Interviewer: The target is phosphohistidine phosphatase SixA from unclassified Elusimicrobiota: MPGVKLYVLRHGKSPSSAEARVTSDFDRPLAAEGRDAVRKAASFLAAKGARPALILASPLVRAQQTAVEAAGRLVPKPAVRTYPPLENQMSGMDLFRHLSEEELPPEVILVGHQPQLGDLASYLTGKYFSLKPGGLIAVQTDGKGKAELLWSANPSDYPA

The starting design is an 88-residue minibinder: DRRFRRVLREIERFKDRFRRRYRRRPLTPRQIERWRRRFVRLLRRNNIDVDGLEEYYGFDDDDDDLYEELQDYMFKARFYYTQQYRRQ

Backbone model:
Amino acid sequence: MPGVKLYVLRHGKSPSSAEARVTSDFDRPLAAEGRDAVRKAASFLAAKGARPALILASPLVRAQQTAVEAAGRLVPKPAVRTYPPLENQMSGMDLFRHLSEEELPPEVILVGHQPQLGDLASYLTGKYFSLKPGGLIAVQTDGKGKAELLWSANPSDYPA
Amino acid sequence: DRRFRRVLREIERFKDRFRRRYRRRPLTPRQIERWRRRFVRLLRRNNIDVDGLEEYYGFDDDDDDLYEELQDYMFKARFYYTQQYRRQ
């Protein structure tokens, strides 16, 4: 997948299982604050000229909600697809191998979790990232396990 | 060199044990804190500068993501140690 731009988006802030009254981490939803940060992340992406046709998202509820929230803010609206390899169960290198088997459009958002997303970005770029909930890393792949870092941002970097 | 690789393996083995434990059933905040303290002891036993690590890559105690935050902390620690080794 040479030349594909990957926009790595960590799910927005979420309440604890107890606060959300759910019995499983899988079901933890976004907090209101988390939704706000995701909307701002999508606006930030648009301001950078991003036009993703696809969002791949972890099956976990907070990631799905992040993907839906971001998609609703982007024009044209990307398709949202559930992508189990984003469940934070494999290394960034293994995740990249799975992604390399996909037919991806030129720009794709990946919605997932730490440390997997940071590990993927570090594998591709050789750099370290402090990726907060709702934060973004943008890279352009060469398709051979390396990428150029385009930019990165956390919610504190987003315009009010 | 041999010590460097041994320490990296210790860190990775600790990460694997933590991940396997969590997969069986979710951990409470107190249980995650116990795992964090055990990890810090592993770092200190290997003469890794925990105070320096915490200054730049400190554990984010946002309660709603403690599993992710501890895994991220362990990733940061491995990265920190590798960078310090390469500077020597």
């Amino acid at each position: 997948m040479p030349g594909v731009k990957l926009y790595v988006l960590r799910h927005g802030k979420s309440p604890s299982s107890a606060e959300a009254r759910v019995t499983s981490d899988f079901d933890r939803p976004l907090a209101a604050e988390g939704r706000d940060a995701v909307r701002k992340a999508a606006s930030f992406l648009a301001a950078k000229g991003a036009r993703p046709a696809l969002i791949l998202a972890s099956p976990l509820v907070r990631a799905q909600q992040t993907a839906v929230e971001a998609a609703g803010r982007l024009v044209p609206k990307p398709a949202v697809r559930t992508y189990p390899p984003l469940e934070n169960q494999m290394s960034g290198m293994d995740l990249f191998r799975h992604l390399s088997e996909e037919e991806l459009p030129p720009e794709v958002i990946l919605v997932g979790h730490q440390p997997q997303l940071g590990d993927l970005a570090s594998y591709l770029t050789g750099k370290y990232f402090s990726l907060k909930p709702g934060g973004l890393i943008a890279v352009q792949t060469d398709g051979k396990g390396k990428a150029e870092l385009l930019w990165s941002a956390n919610p504190s970097d987003y315009p009010a | 060199d041999r010590r460097f690789r041994r320490v990296l393996r210790e860190i990775e083995r600790f990460k694997d044990r933590f991940r396997r434990r969590y997969r069986r059933r979710p951990l409470t905040p107190r249980q995650i804190e116990r795992w964090r303290r055990r990890f810090v002891r592993l770092l200190r036993r290997n003469n890794i500068d925990v105070d320096g690590l915490e200054e730049y890559y400190g554990f984010d105690d946002d309660d709603d993501d403690l599993y992710e935050e501890l895994q991220d902390y362990m990733f940061k620690a491995r990265f920190y140690y590798t960078q310090q080794y390469r500077r020597q």

What does the site look like?

Designer: The target offers a basic pocket around Arg10, His11, Arg28, Arg62 and His113, and a neighbouring surface around Pro115, Asp119 and Tyr128. The binder meets them with an acidic loop and its third helix. All structures and outcomes here are computed, so experiments might show something different.

Interviewer: The first round swaps aspartate 63 to asparagine, aspartate 64 to serine, glutamate 69 to aspartate and glutamine 71 to leucine. Is binding better or worse?

Designer: Better, as predicted, so this becomes the baseline. Position 63 still has no steady partner, while 64, 69 and 71 keep theirs, and binder Arg19 gains a hydrogen bond to the target's Asn88 backbone. Leucine may suit the target's nonpolar Pro115, but no single swap can take the credit.

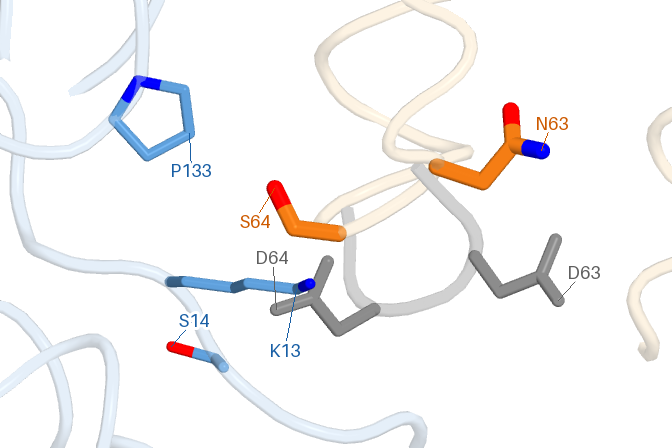
Aspartate 64 to serine and aspartate 63 to asparagine, with old side chains gray, new ones orange, and target Lys13, Ser14 and Pro133 blue. In every panel, a dashed line is a polar contact in that particular model; some don't hold up in repeat predictions, and the text doesn't count them.

Interviewer: Do glutamate 68 to leucine and lysine 76 to isoleucine improve affinity?

Designer: No, predicted affinity drops sharply, and no reliable pose emerges. Binder Glu68 forms salt bridges with target Arg10 and Arg62 and hydrogen bonds with His11 and His113. Leucine can do neither, though the other swap may also contribute.

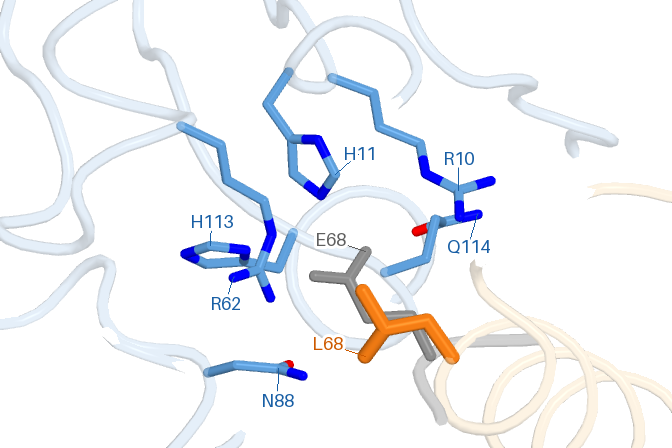
Glutamate 68 to leucine, with target Arg10, His11, Arg62 and His113.

Interviewer: Where does tyrosine 57 to proline with phenylalanine 75 to glutamine land?

Designer: Above the baseline in predicted binding, and both are kept. Both positions largely give up target Tyr128, but binder Gln75 still rests against target Pro115 and now hydrogen-bonds to Asp119. That polar pairing may explain the gain.

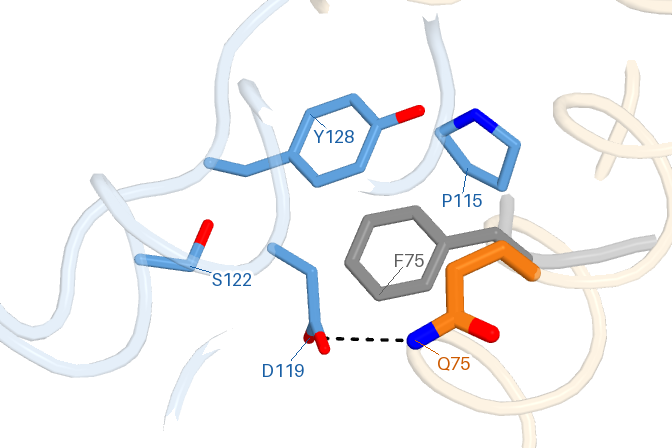
Phenylalanine 75 to glutamine, with target Pro115, Asp119 and Tyr128.

Interviewer: Characterise arginine 19 to glutamine, aspartate 62 to glutamate, serine 64 to glycine and leucine 71 to isoleucine together.

Designer: Severely impaired binding is predicted, with no dependable pose. In the baseline, positions 62, 64 and 71 touch target Lys132, Pro133 and Pro115 respectively. Glycine might loosen the loop, but the effects cannot be separated.

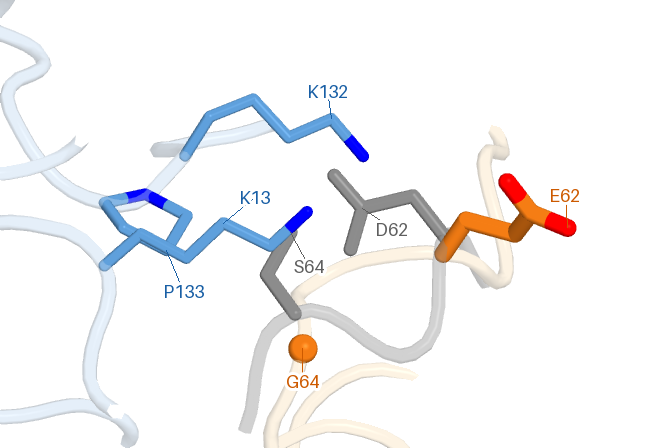
Serine 64 to glycine and aspartate 62 to glutamate, with target Lys13, Lys132 and Pro133.

Interviewer: Does aspartate 61 to glutamate leave binding better or worse?

Designer: Neither; modelled binding is about equal, so the baseline stays. Some contacts shift elsewhere, but neither acid at this loop position steadily engages the target.

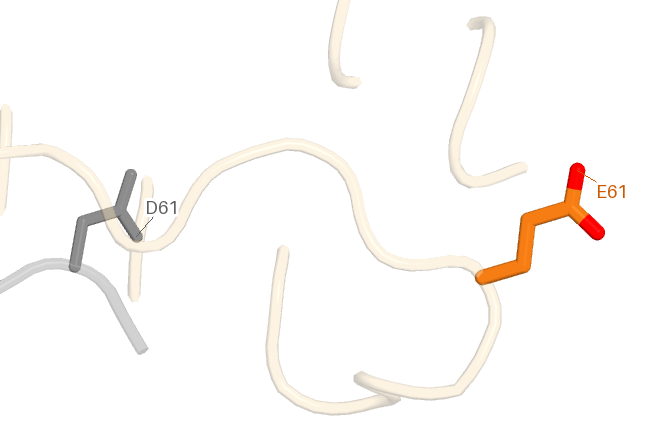
Aspartate 61 to glutamate, with no target residue near enough to draw.

Interviewer: Does affinity improve with serine 64 to isoleucine and glutamate 68 to tyrosine?

Designer: No, computed affinity falls steeply, and the binder's placement is uncertain. A bulky, neutral tyrosine probably cannot replace glutamate between the target's arginines, although the loop swap may hurt too.

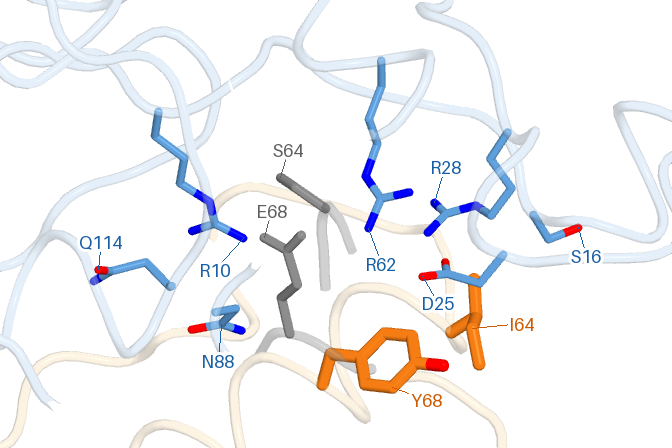
Glutamate 68 to tyrosine and serine 64 to isoleucine, with target Arg10, Arg28 and Arg62.

Interviewer: Where do arginine 19 to methionine, tyrosine 22 to phenylalanine, aspartate 69 to serine and aspartate 72 to phenylalanine leave the design?

Designer: Far below the baseline in the predictions, without a trustworthy pose. The binder loses the Tyr22 hydroxyl, a likely partner for target Asp25, and the Asp69 charge that pairs with target Arg10. Any of the four could matter.

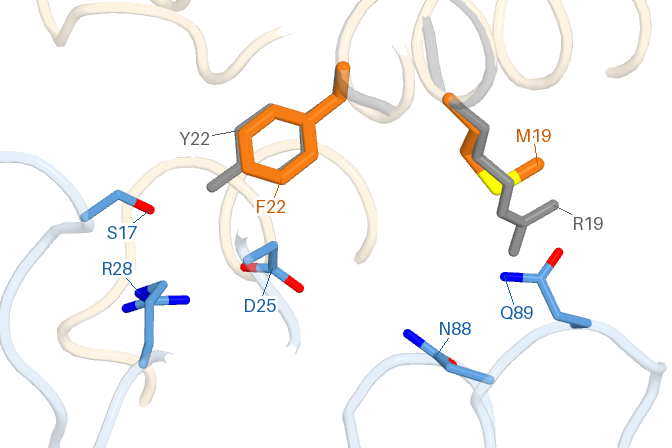
Arginine 19 to methionine and tyrosine 22 to phenylalanine, overlaid on the earlier pose, with target Asp25, Asn88 and Gln89.

Interviewer: Characterise aspartate 72 to histidine.

Designer: Predicted binding is greatly impaired. The aspartate, on the third helix, only grazes target Gln114 and Pro115. Histidine adds packing and a hydrogen bond with target Tyr128, but other contacts vanish, including binder Glu68's bond to the target's Gln114 backbone. The larger ring may shift the helix.

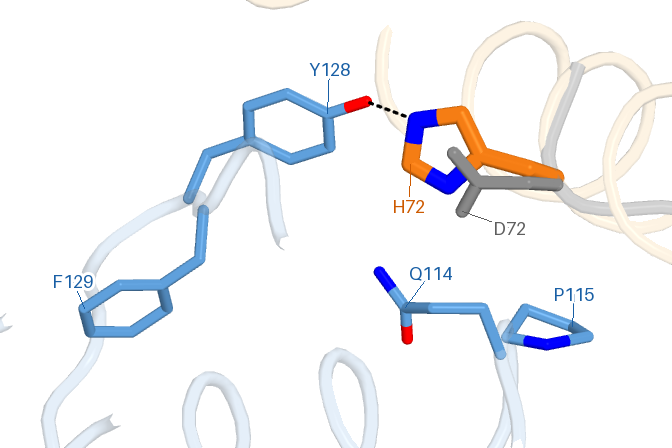
Aspartate 72 to histidine, with target Gln114, Pro115 and Tyr128.

Interviewer: Is binding better or worse with aspartate 69 to isoleucine?

Designer: Far worse, by prediction. The salt bridge to target Arg10 disappears, and isoleucine finds no lasting partner. New hydrogen bonds elsewhere apparently cannot make up for that charge pair.

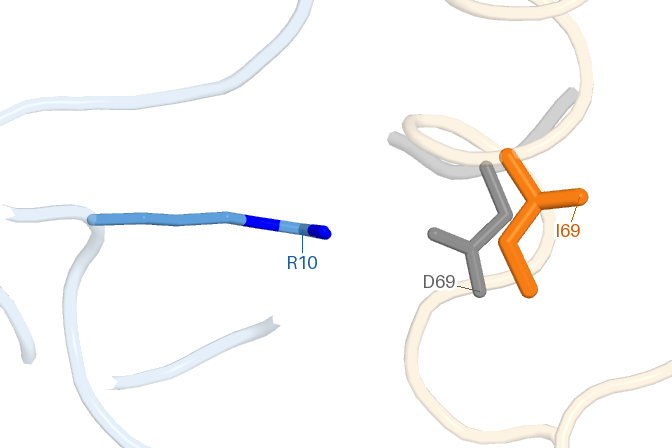
Aspartate 69 to isoleucine, with target Arg10.

Interviewer: Do aspartate 65 to tyrosine and glutamate 68 to threonine raise affinity?

Designer: No, expected affinity plunges, and no convincing pose appears. Between them, these two acids pair with target Arg10, Arg28 and Arg62, so neutral replacements probably leave much of the pocket's charge unmatched.

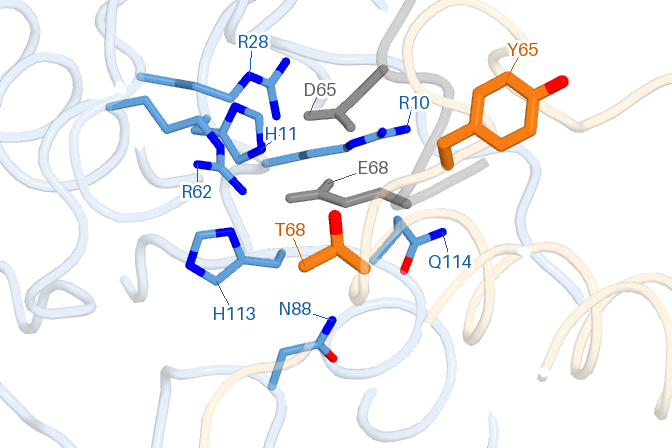
Glutamate 68 to threonine and aspartate 65 to tyrosine, with target Arg10, Arg28 and Arg62.

Interviewer: Where does aspartate 72 to alanine land?

Designer: Above the baseline in modelled binding, so it carries forward. Alanine only brushes the target, while binder Phe79 gains contact with target Lys127 and two loop contacts lapse. Given the histidine result, a small, neutral side chain may let the helix settle better.

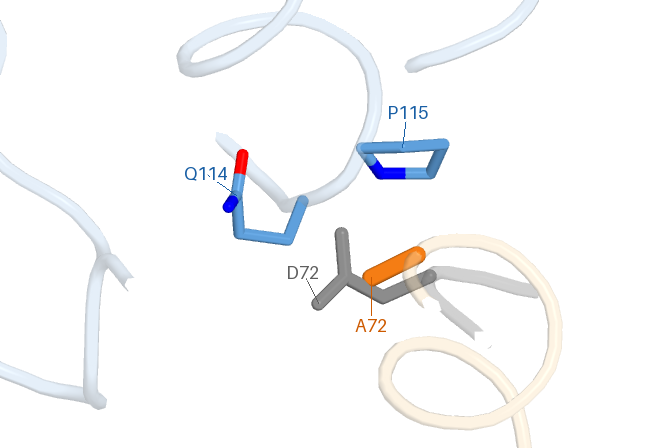
Aspartate 72 to alanine, with target Gln114 and Pro115.

Interviewer: Characterise glutamate 54 to glycine with tyrosine 80 to phenylalanine.

Designer: Improved binding is predicted, and both join the baseline. Loop position 54 loses a faint contact with target Ser130, and either ring at 80 lies against target Tyr128. The contacts don't explain this gain.

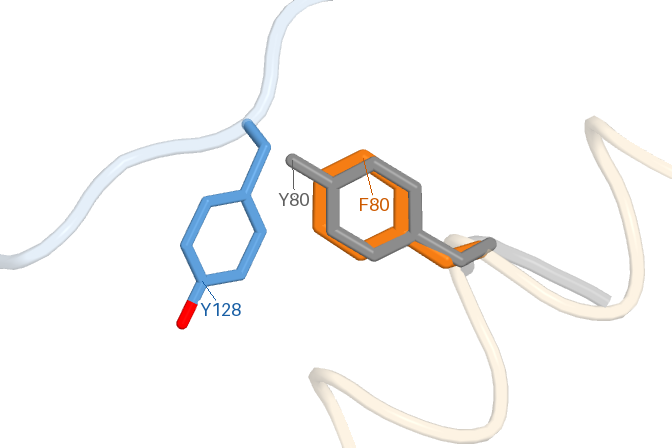
Tyrosine 80 to phenylalanine, with target Tyr128.

Interviewer: Tell me whether aspartate 65 to phenylalanine leaves the binder holding the target better or worse than the baseline.

Designer: Worse, in the prediction. This loop aspartate forms salt bridges with target Arg28 and Arg62 and a hydrogen bond with His11. Phenylalanine holds on to nothing, which suggests the acid matters.

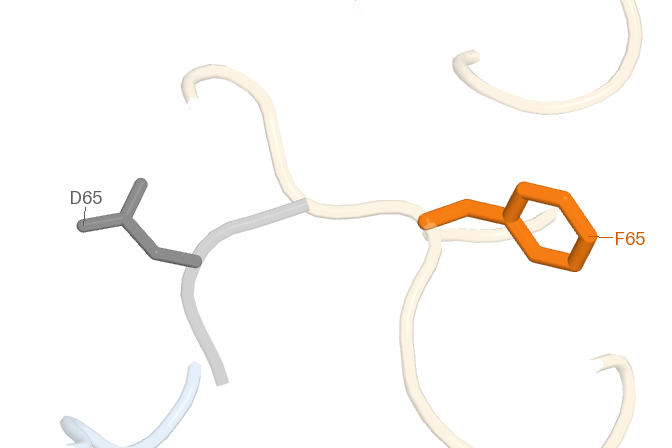
Aspartate 65 to phenylalanine, with no target residue near enough to draw.

Interviewer: Do serine 64 to proline and glutamate 68 to alanine improve affinity?

Designer: No, predicted affinity drops heavily. Proline trades hydrogen bonds with target Ser14 and Arg28 for packing against Pro15 and Ser16. Alanine scarcely reaches the pocket, and losing glutamate's whole network is probably the larger cost.

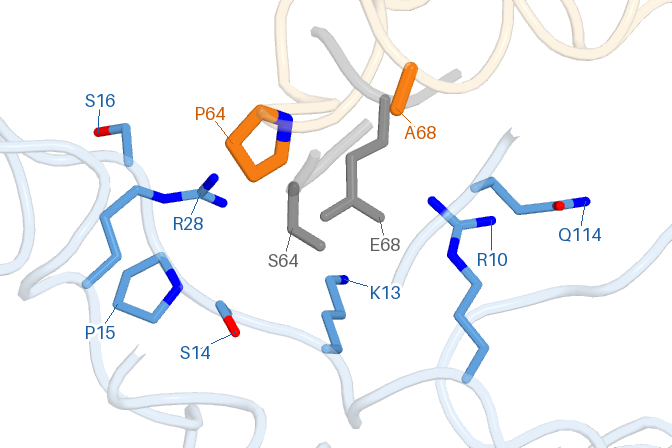
Glutamate 68 to alanine and serine 64 to proline, with target Arg10, Pro15, Ser16 and Arg28.

Interviewer: Where does phenylalanine 79 to asparagine stand against the baseline?

Designer: Far below it in computed binding. The ring covers target Ser122, Gly126, Lys127 and Tyr128, whereas the smaller, polar asparagine makes no steady contact. Binder Gln75 and Phe80 also lose interactions, so the ring may brace this stretch of helix.

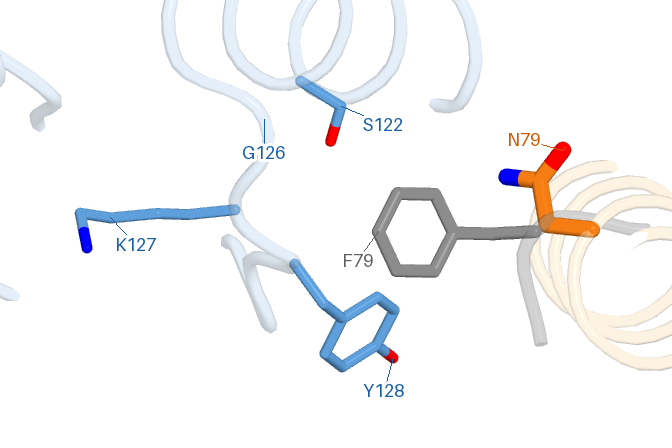
Phenylalanine 79 to asparagine, with target Ser122, Gly126, Lys127 and Tyr128.

Interviewer: Characterise lysine 76 to tyrosine.

Designer: Modelled binding is strongly impaired. Either side chain leans on target Tyr128, but with tyrosine there, binder Phe80 loses its own contact with that residue. An extra ring may crowd the patch.

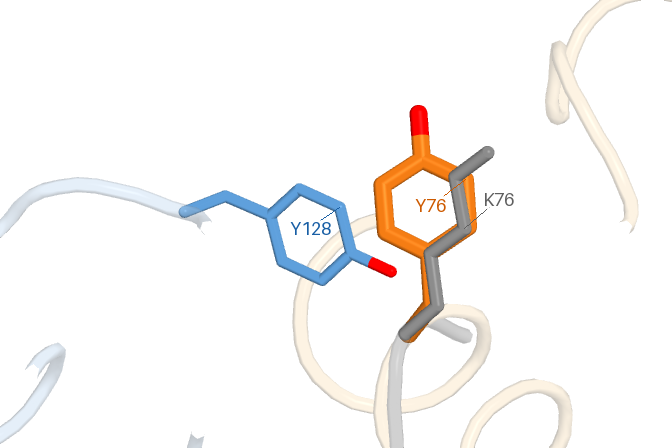
Lysine 76 to tyrosine, with target Tyr128.

Interviewer: Are aspartate 65 to glutamate and lysine 76 to isoleucine better or worse for binding?

Designer: Much worse, as modelled. The longer acid keeps the salt bridge to target Arg28 but loses the one to Arg62 and the hydrogen bond to His11. Isoleucine still touches target Tyr128. Length may matter at 65, though neither swap is isolated.

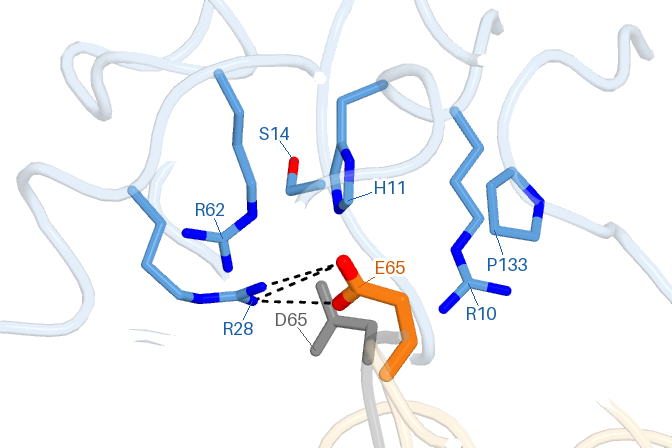
Aspartate 65 to glutamate, with target His11, Arg28 and Arg62.

Interviewer: Does affinity rise with aspartate 61 to tyrosine, leucine 71 to glutamate, phenylalanine 79 to glutamate and phenylalanine 80 to tryptophan?

Designer: No, predicted affinity falls a long way. Position 71 still meets target Pro115, but binder Glu79 sits near the like-charged target Asp119, and neither new ring engages steadily. Repulsion and lost packing plausibly combine.

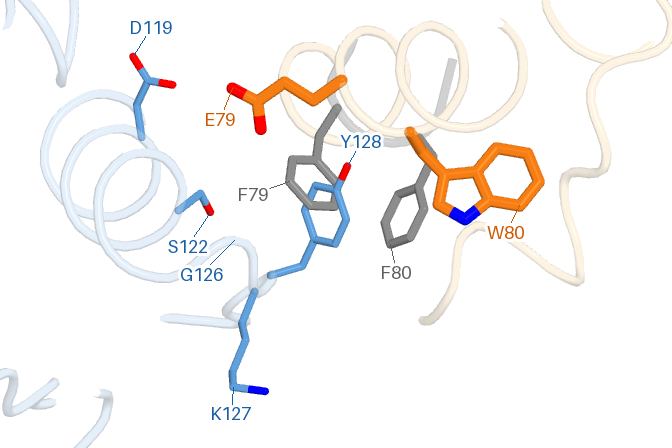
Phenylalanine 79 to glutamate and phenylalanine 80 to tryptophan, with target Asp119 and Tyr128.

Interviewer: Which design is best overall?

Designer: The one combining the swaps from rounds one, three, eleven and twelve. It has a confidently modelled interface and far better predicted binding than the start: DRRFRRVLREIERFKDRFRRRYRRRPLTPRQIERWRRRFVRLLRRNNIDVDGLGEYPGFDDDNSDLYEDLLAYMQKARFFYTQQYRRQ

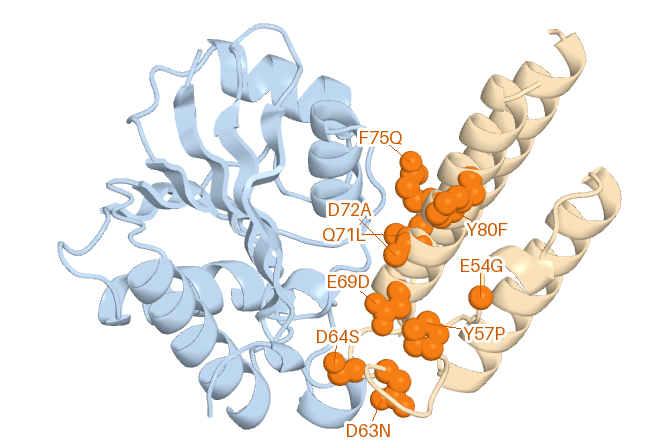
The final complex, with the target pale blue, the binder pale orange and side chains that differ from the start as orange spheres.

Interviewer: What does this target want from a binder?

Designer: The predictions favor acids facing the target's basic pocket: binder Glu68 at the centre, flanked by Asp65 and Asp69. They also favor nonpolar packing, with binder Phe79, Phe80 and the long side chain of Lys76 against target Tyr128, and binder Leu71 against target Pro115. A small residue suits position 72, while binder Ser64 and Gln75 supply hydrogen bonds, though their individual value is untested. The things to avoid are neutral replacements for the pocket acids, a polar or acidic residue at 79, and rings at 72 or 76.